Side-chain swaps in a minibinder against a cAMP-binding protein

The target was a cAMP-binding protein from Pseudomonadota, or possibly one domain of it, with this sequence: MNLIELFRHETDVAAIPAGQAVFRAGEPGNVMYVLISGTADVMVGDVVVERAEPGALLGEMALVEHAPRTATVTAVRDCVLVPIDAARFHFLVQQTPYFATHVMKVMAERLRKMDLRLLEAQAKKPG

Its site was mostly helical and largely nonpolar. It ran from a patch around L63, V64 and F89, past P97 and Y98, and along a helical face bearing M104, M107, L111 and M114, with polar groups supplied by residues such as E65, H90 and D115.

The starting binder had 64 residues and met the site with two helices and their adjoining loops: QKILNEKEAQEEIHKDAMEVVKALKASGNIVAKLEVAKFLRFLLKNAKDPYFDPVIKQLDEILN

Modelled complex:
């Protein structure tokens, strides 16, 4: 079972055409998203740090902190996303064990990718 | 029944959370480490299940 199946009958969705931003760095945010269909790029500055596919989580730090978005997410193909605010996140964690498991797998993978990008940046000979 | 499914879910969540904790402890990326630790703590708090309190304690140590 995957997160896409969990939301297959969901009607509260955001439809973002190819080329448009789901959200931009520096904007305030209070929802995260699950990517249901399409493809999106996650960019920090001018670097693509993640190429999101269906099942991906986007913008989850908005639920934890009152900080502006740290990345820009742009649809590469027409995207359908499920917005999740804090109350809905709580409900999903309580009622849907597969949601929590998938979220943790995404977090672990994202941490590995961020570590690799840091190591690549450090391997460039400063100075 | 539902009780059996809940126990299996607790164990899977705990296992996956500990994999994230392991990755956090190994990470040299301070910003990423703090962000992921905060979100995992937030997630486990939202489960409202004392079963995860020991993992939350480890996350608190990482965040300290």

All the complexes were modeled and all the binding outcomes predicted from them, with nothing measured. Each mutant was made from, and compared with, the best design so far, called the template.

The first mutant combined N29H and N46S and was a better predicted binder. In the binder's loop, histidine gave up asparagine's hydrogen bond to the backbone of target M114 and lay against M114 and L118. On binder helix 2, the smaller serine stayed against target F89, H90 and V93, and its side chain took over hydrogen bonding to H90 from the backbone. Neither swap could be credited alone, and both entered the template.

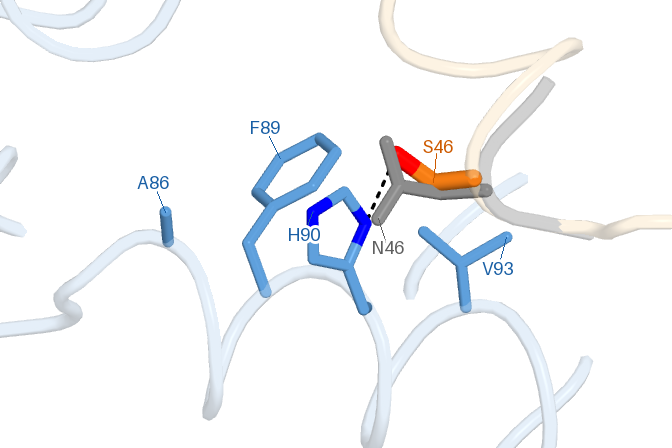
N46S beside target A86, F89, H90 and V93, with the old side chain in gray, the new one in orange and target residues in blue. Only one of the repeated predictions is pictured each time, with dashes for its possible hydrogen bonds; the discussion ignores those that don't recur across predictions.

With I3V and A32M, predicted affinity decreased. Binder position 3 only grazed target Y98 with either side chain. On helix 2, A32 had touched target M114, and methionine reached R110 and L111 as well. The wider contact did not explain the decline, although a long side chain may have been awkward to fit there.

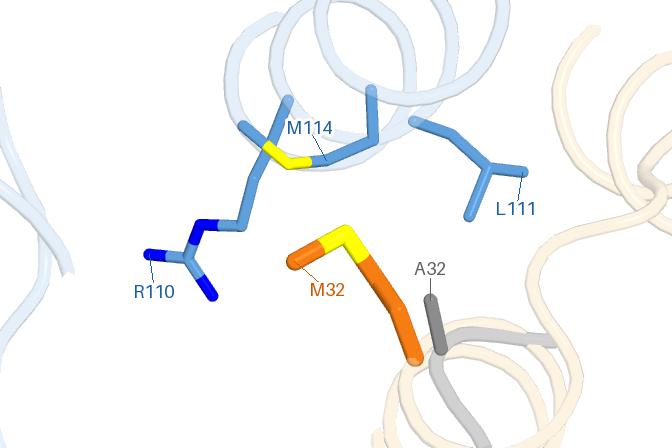
A32M with target R110, L111 and M114.

The mutant carrying A17F and L40I ranked far worse. On helix 1, phenylalanine pressed against target M104, which alanine had hardly reached, while position 40 on helix 2 kept its contacts with target M104 and M107. An added ring and a differently branched side chain may have crowded the same methionine, but their effects could not be separated.

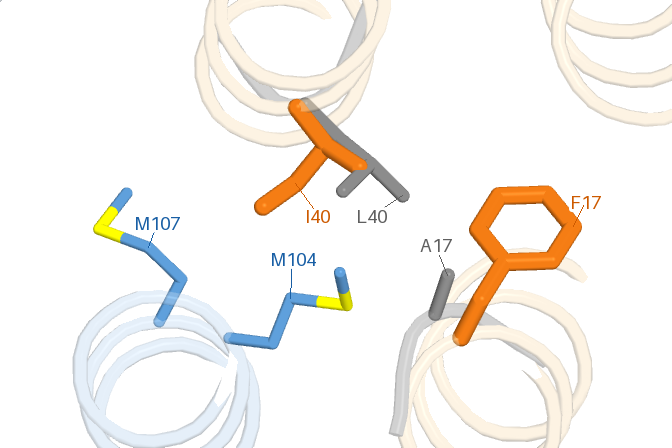
L40I and A17F with target M104 and M107.

K2R together with L43R greatly reduced predicted binding, and the binder could not be placed reliably on the target. In the template, the backbone of K2 had hydrogen-bonded to target Y98, and L43 on helix 2 had sat among target F89, A100 and V103. Burying a charge in that nonpolar patch was the likelier cause.

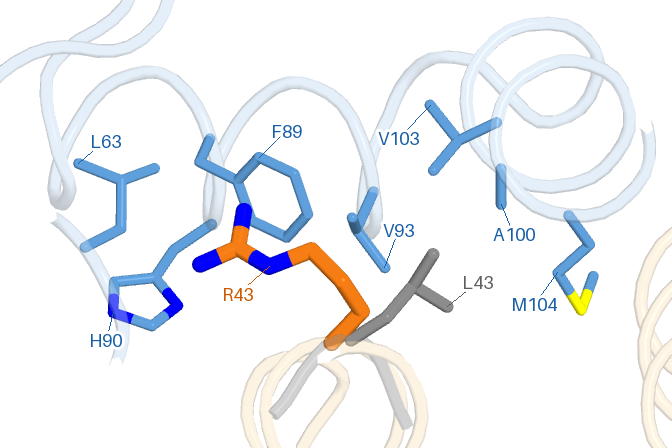
L43R, overlaid on the template's pose, with target L63, F89, H90, V93, A100, V103 and M104.

S46K gave a poorer predicted binder. Lysine kept the backbone hydrogen bond to target Q94 but lost serine's bond to H90 and its fit against F89, H90 and V93. Contacts along binder helix 1 shifted too, suggesting that the long, charged side chain could not settle where serine had.

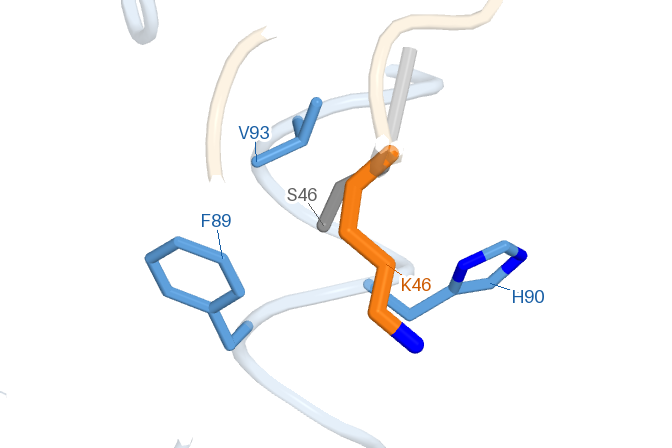
S46K with target F89, H90 and V93.

A9F left predicted binding essentially unchanged. Alanine on helix 1 had rested on target P97, whereas the ring only brushed V93 and Q94. Extra nonpolar bulk apparently offered little without a snug place to sit, and the swap was not kept.

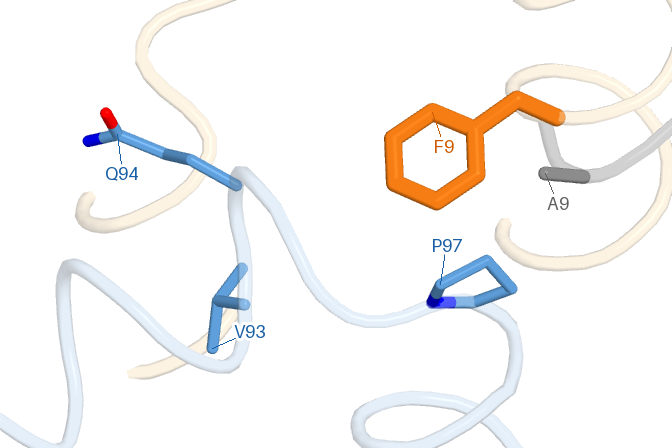
A9F with target V93, Q94 and P97.

Pairing K2R with A23I produced a mutant that ranked about level with the template. Binder position 2 lost its hydrogen bond to target Y98. On helix 1, where alanine had scarcely met target L111, isoleucine contacted A108, L111 and R112, and binder E19 gained a salt bridge to R112. Gains and losses may have cancelled, and neither swap was carried forward. The tolerance of K2R here pointed to L43R as the trouble in the earlier pair.

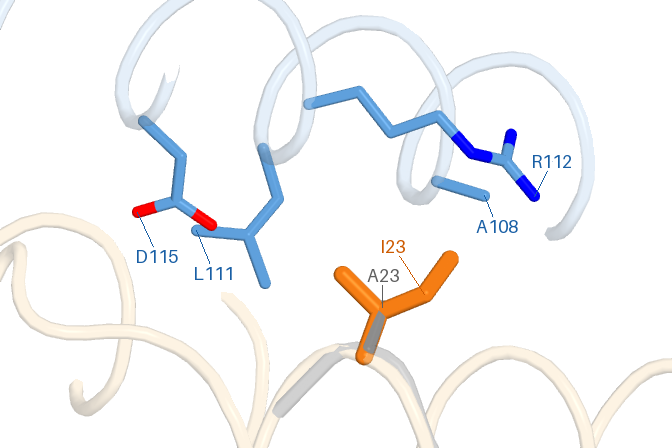
A23I with target A108, L111, R112 and D115.

After K38Y, predicted affinity stayed about the same. Lysine on helix 2 had lain against target M61 and formed a salt bridge with E65, while tyrosine merely skimmed M61 and V64. The bridge therefore seemed dispensable, as ion pairs open to water often are. The template retained lysine.

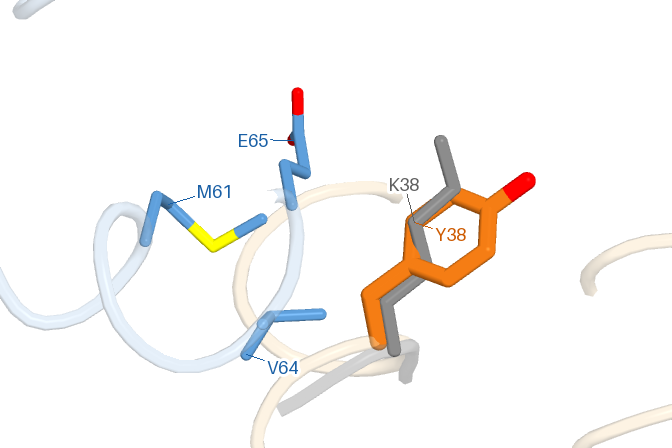
K38Y with target M61, V64 and E65.

With E12L, predicted affinity increased. Glutamate on helix 1 had touched target T101, and leucine kept that contact while adding Y98. Binder L4 and I13 also gained contact with target P97, and binder Q1 with target M1. Leucine probably suited the tyrosine ring and threonine methyl group better than a carboxylate, which is costly to strip of water. This swap joined the template.

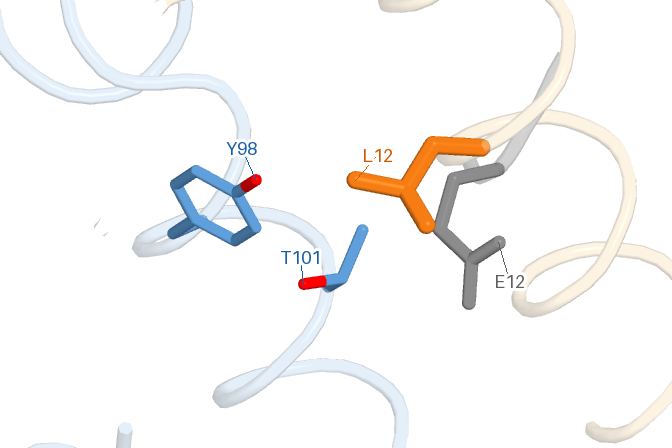
E12L with target Y98 and T101.

A17Q with F42L made a far poorer predicted binder. Unlike the small alanine, glutamine leaned on target M104 and hydrogen-bonded to T101. On helix 2, leucine preserved phenylalanine's contacts with target L63, V64 and F89 but lost H90, and the binder's N-terminus let go of target M1 and Y98. The missing ring, the added bulk at position 17, or both may have outweighed the new hydrogen bond.

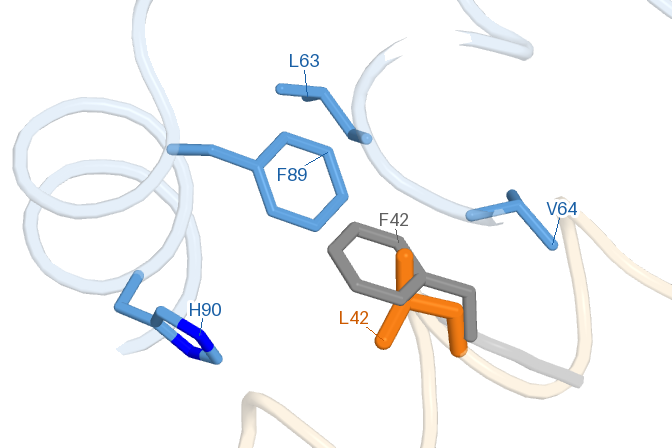
F42L with target L63, V64, F89 and H90.

Predicted binding was reduced by A32W and E35D, both on helix 2. Tryptophan added target R110 to alanine's contact with M114, and the shorter acid at position 35 still touched target M61. Binder F39, however, lost target L57. Both mutants that enlarged position 32 had now ranked worse, hinting at limited room, though each carried a second swap.

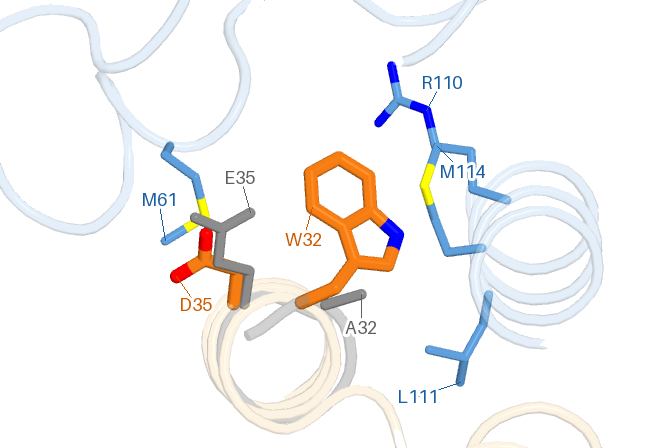
A32W and E35D with target M61, R110, L111 and M114.

Combining D16G and L40R sharply decreased predicted affinity and left no trustworthy model of the complex. Binder D16 had lain against target T101 and M104, and binder L40 against M104 and M107. Glycine removed a side chain and may have loosened helix 1, while arginine brought a charge to a methionine-rich surface. Either could have been enough.

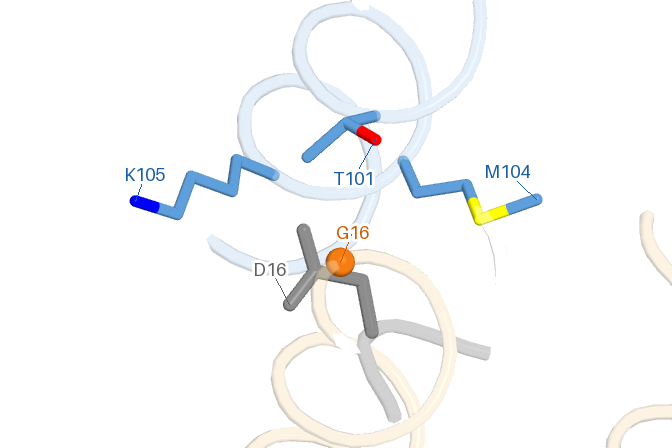
D16G with target T101, M104 and K105.

K2P made no appreciable difference to predicted binding and was not adopted. Proline in the N-terminal loop preserved the hydrogen bond to target Y98. Because that bond came from the binder's backbone, the side chain probably mattered little.

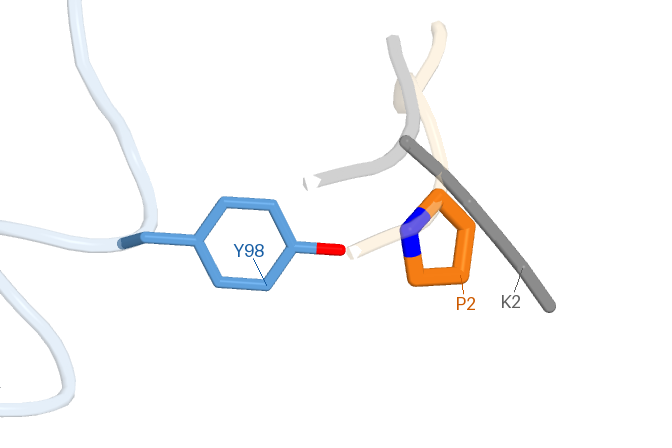
K2P with target Y98.

The E6K mutant ranked about the same as the template, which stayed in place. Neither glutamate nor lysine at this helix 1 position made lasting contact with the target, which likely explained why reversing the charge was tolerated.

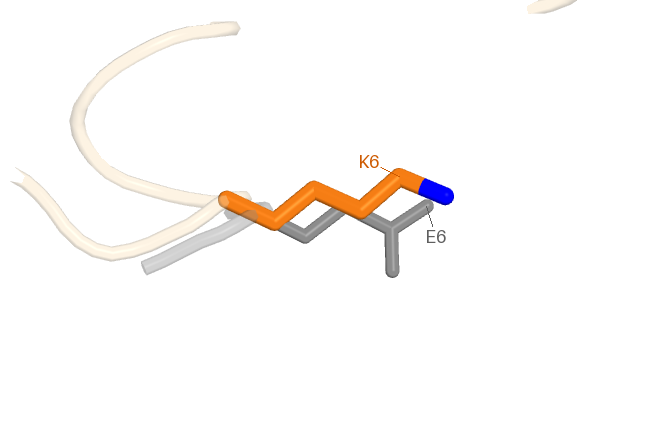
E6K, with no target residue near enough to be drawn.

L24I greatly reduced predicted binding. Both isomers touched target L111 from helix 1, so the local contact gave no explanation. Farther away, binder Q1 and K2 lost their hold on target Y98, while binder I13, D16 and A17 gained contacts with target T101, K105 and M104, respectively. Branching closer to the backbone may have shifted how the whole helix sat.

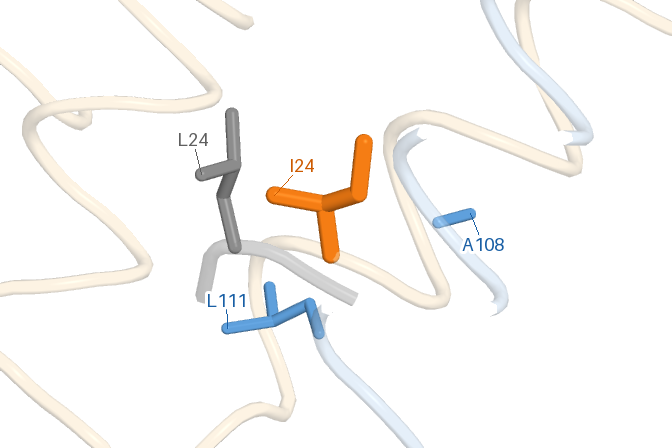
L24I with target A108 and L111.

The combination of A9F and V20D ranked far worse. This time the phenylalanine lay on target P97 and Y98. On helix 1, V20 had covered target M104 and M107, but aspartate left both and touched A108. Since A9F alone had been neutral on the previous template, the likelier cause was a charge facing the methionines.

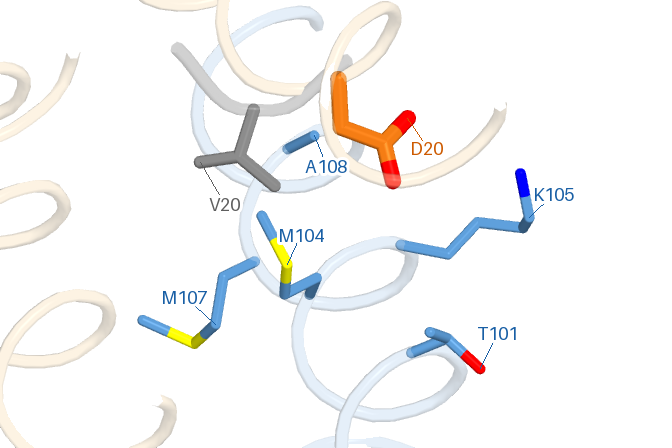
V20D with target T101, M104, K105, M107 and A108.

I13R yielded a much poorer predicted binder. Isoleucine on helix 1 had nestled among target P97, A100 and M104, whereas arginine touched only T101, and the binder's N-terminal contacts with target M1 and Y98 disappeared. A new salt bridge from binder D16 to target K105 apparently could not make up for the vacated nonpolar patch.

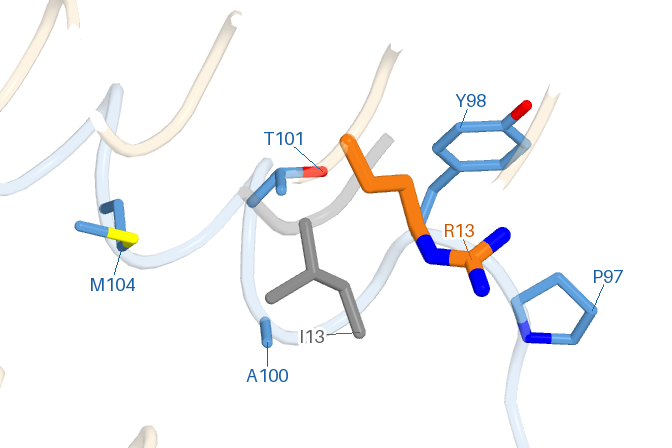
I13R with target P97, Y98, A100, T101 and M104.

The best design overall carried E12L, N29H and N46S. It was a far better predicted binder than the start, with a confidently modeled interface and this sequence: QKILNEKEAQELIHKDAMEVVKALKASGHIVAKLEVAKFLRFLLKSAKDPYFDPVIKQLDEILN

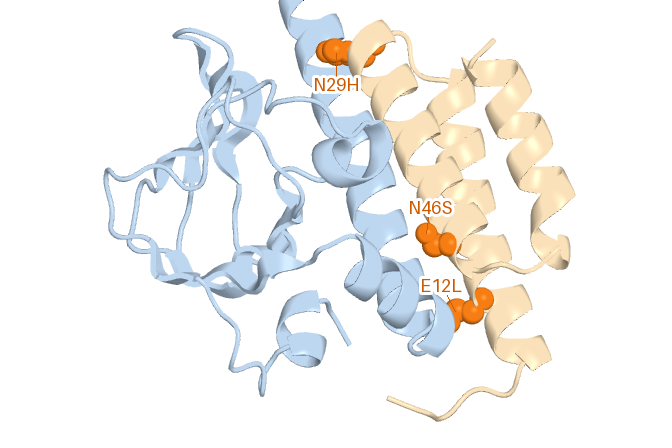
The whole final complex, with the target in pale blue, the binder in pale orange and side chains that differ from the start as orange spheres.

Taken together, the predictions favored a continuous nonpolar face across both binder helices. On helix 1, aliphatic L12, I13, V20 and L24 followed the target from P97 and Y98 to L111, with leucine preferred over glutamate at position 12 and over isoleucine at 24. On helix 2, L40 and L43 covered target M104 and M107, while the rings of F42 and the never-varied F39 met target V64 and F89. Toward the edges, the predictions favored a small hydrogen-bonding serine at binder position 46, adopted together with histidine at 29, and were largely indifferent to the swaps tried at 2, 6, 9, 23 and 38.

They disfavored charge at binder position 13, lysine at 46 and, judging from paired swaps, charge at 20, 40 and 43. More tentatively, they argued against enlarging binder A17 or A32 or removing the ring of F42. New salt bridges and hydrogen bonds did not rescue mutants whose nonpolar fit had been disturbed.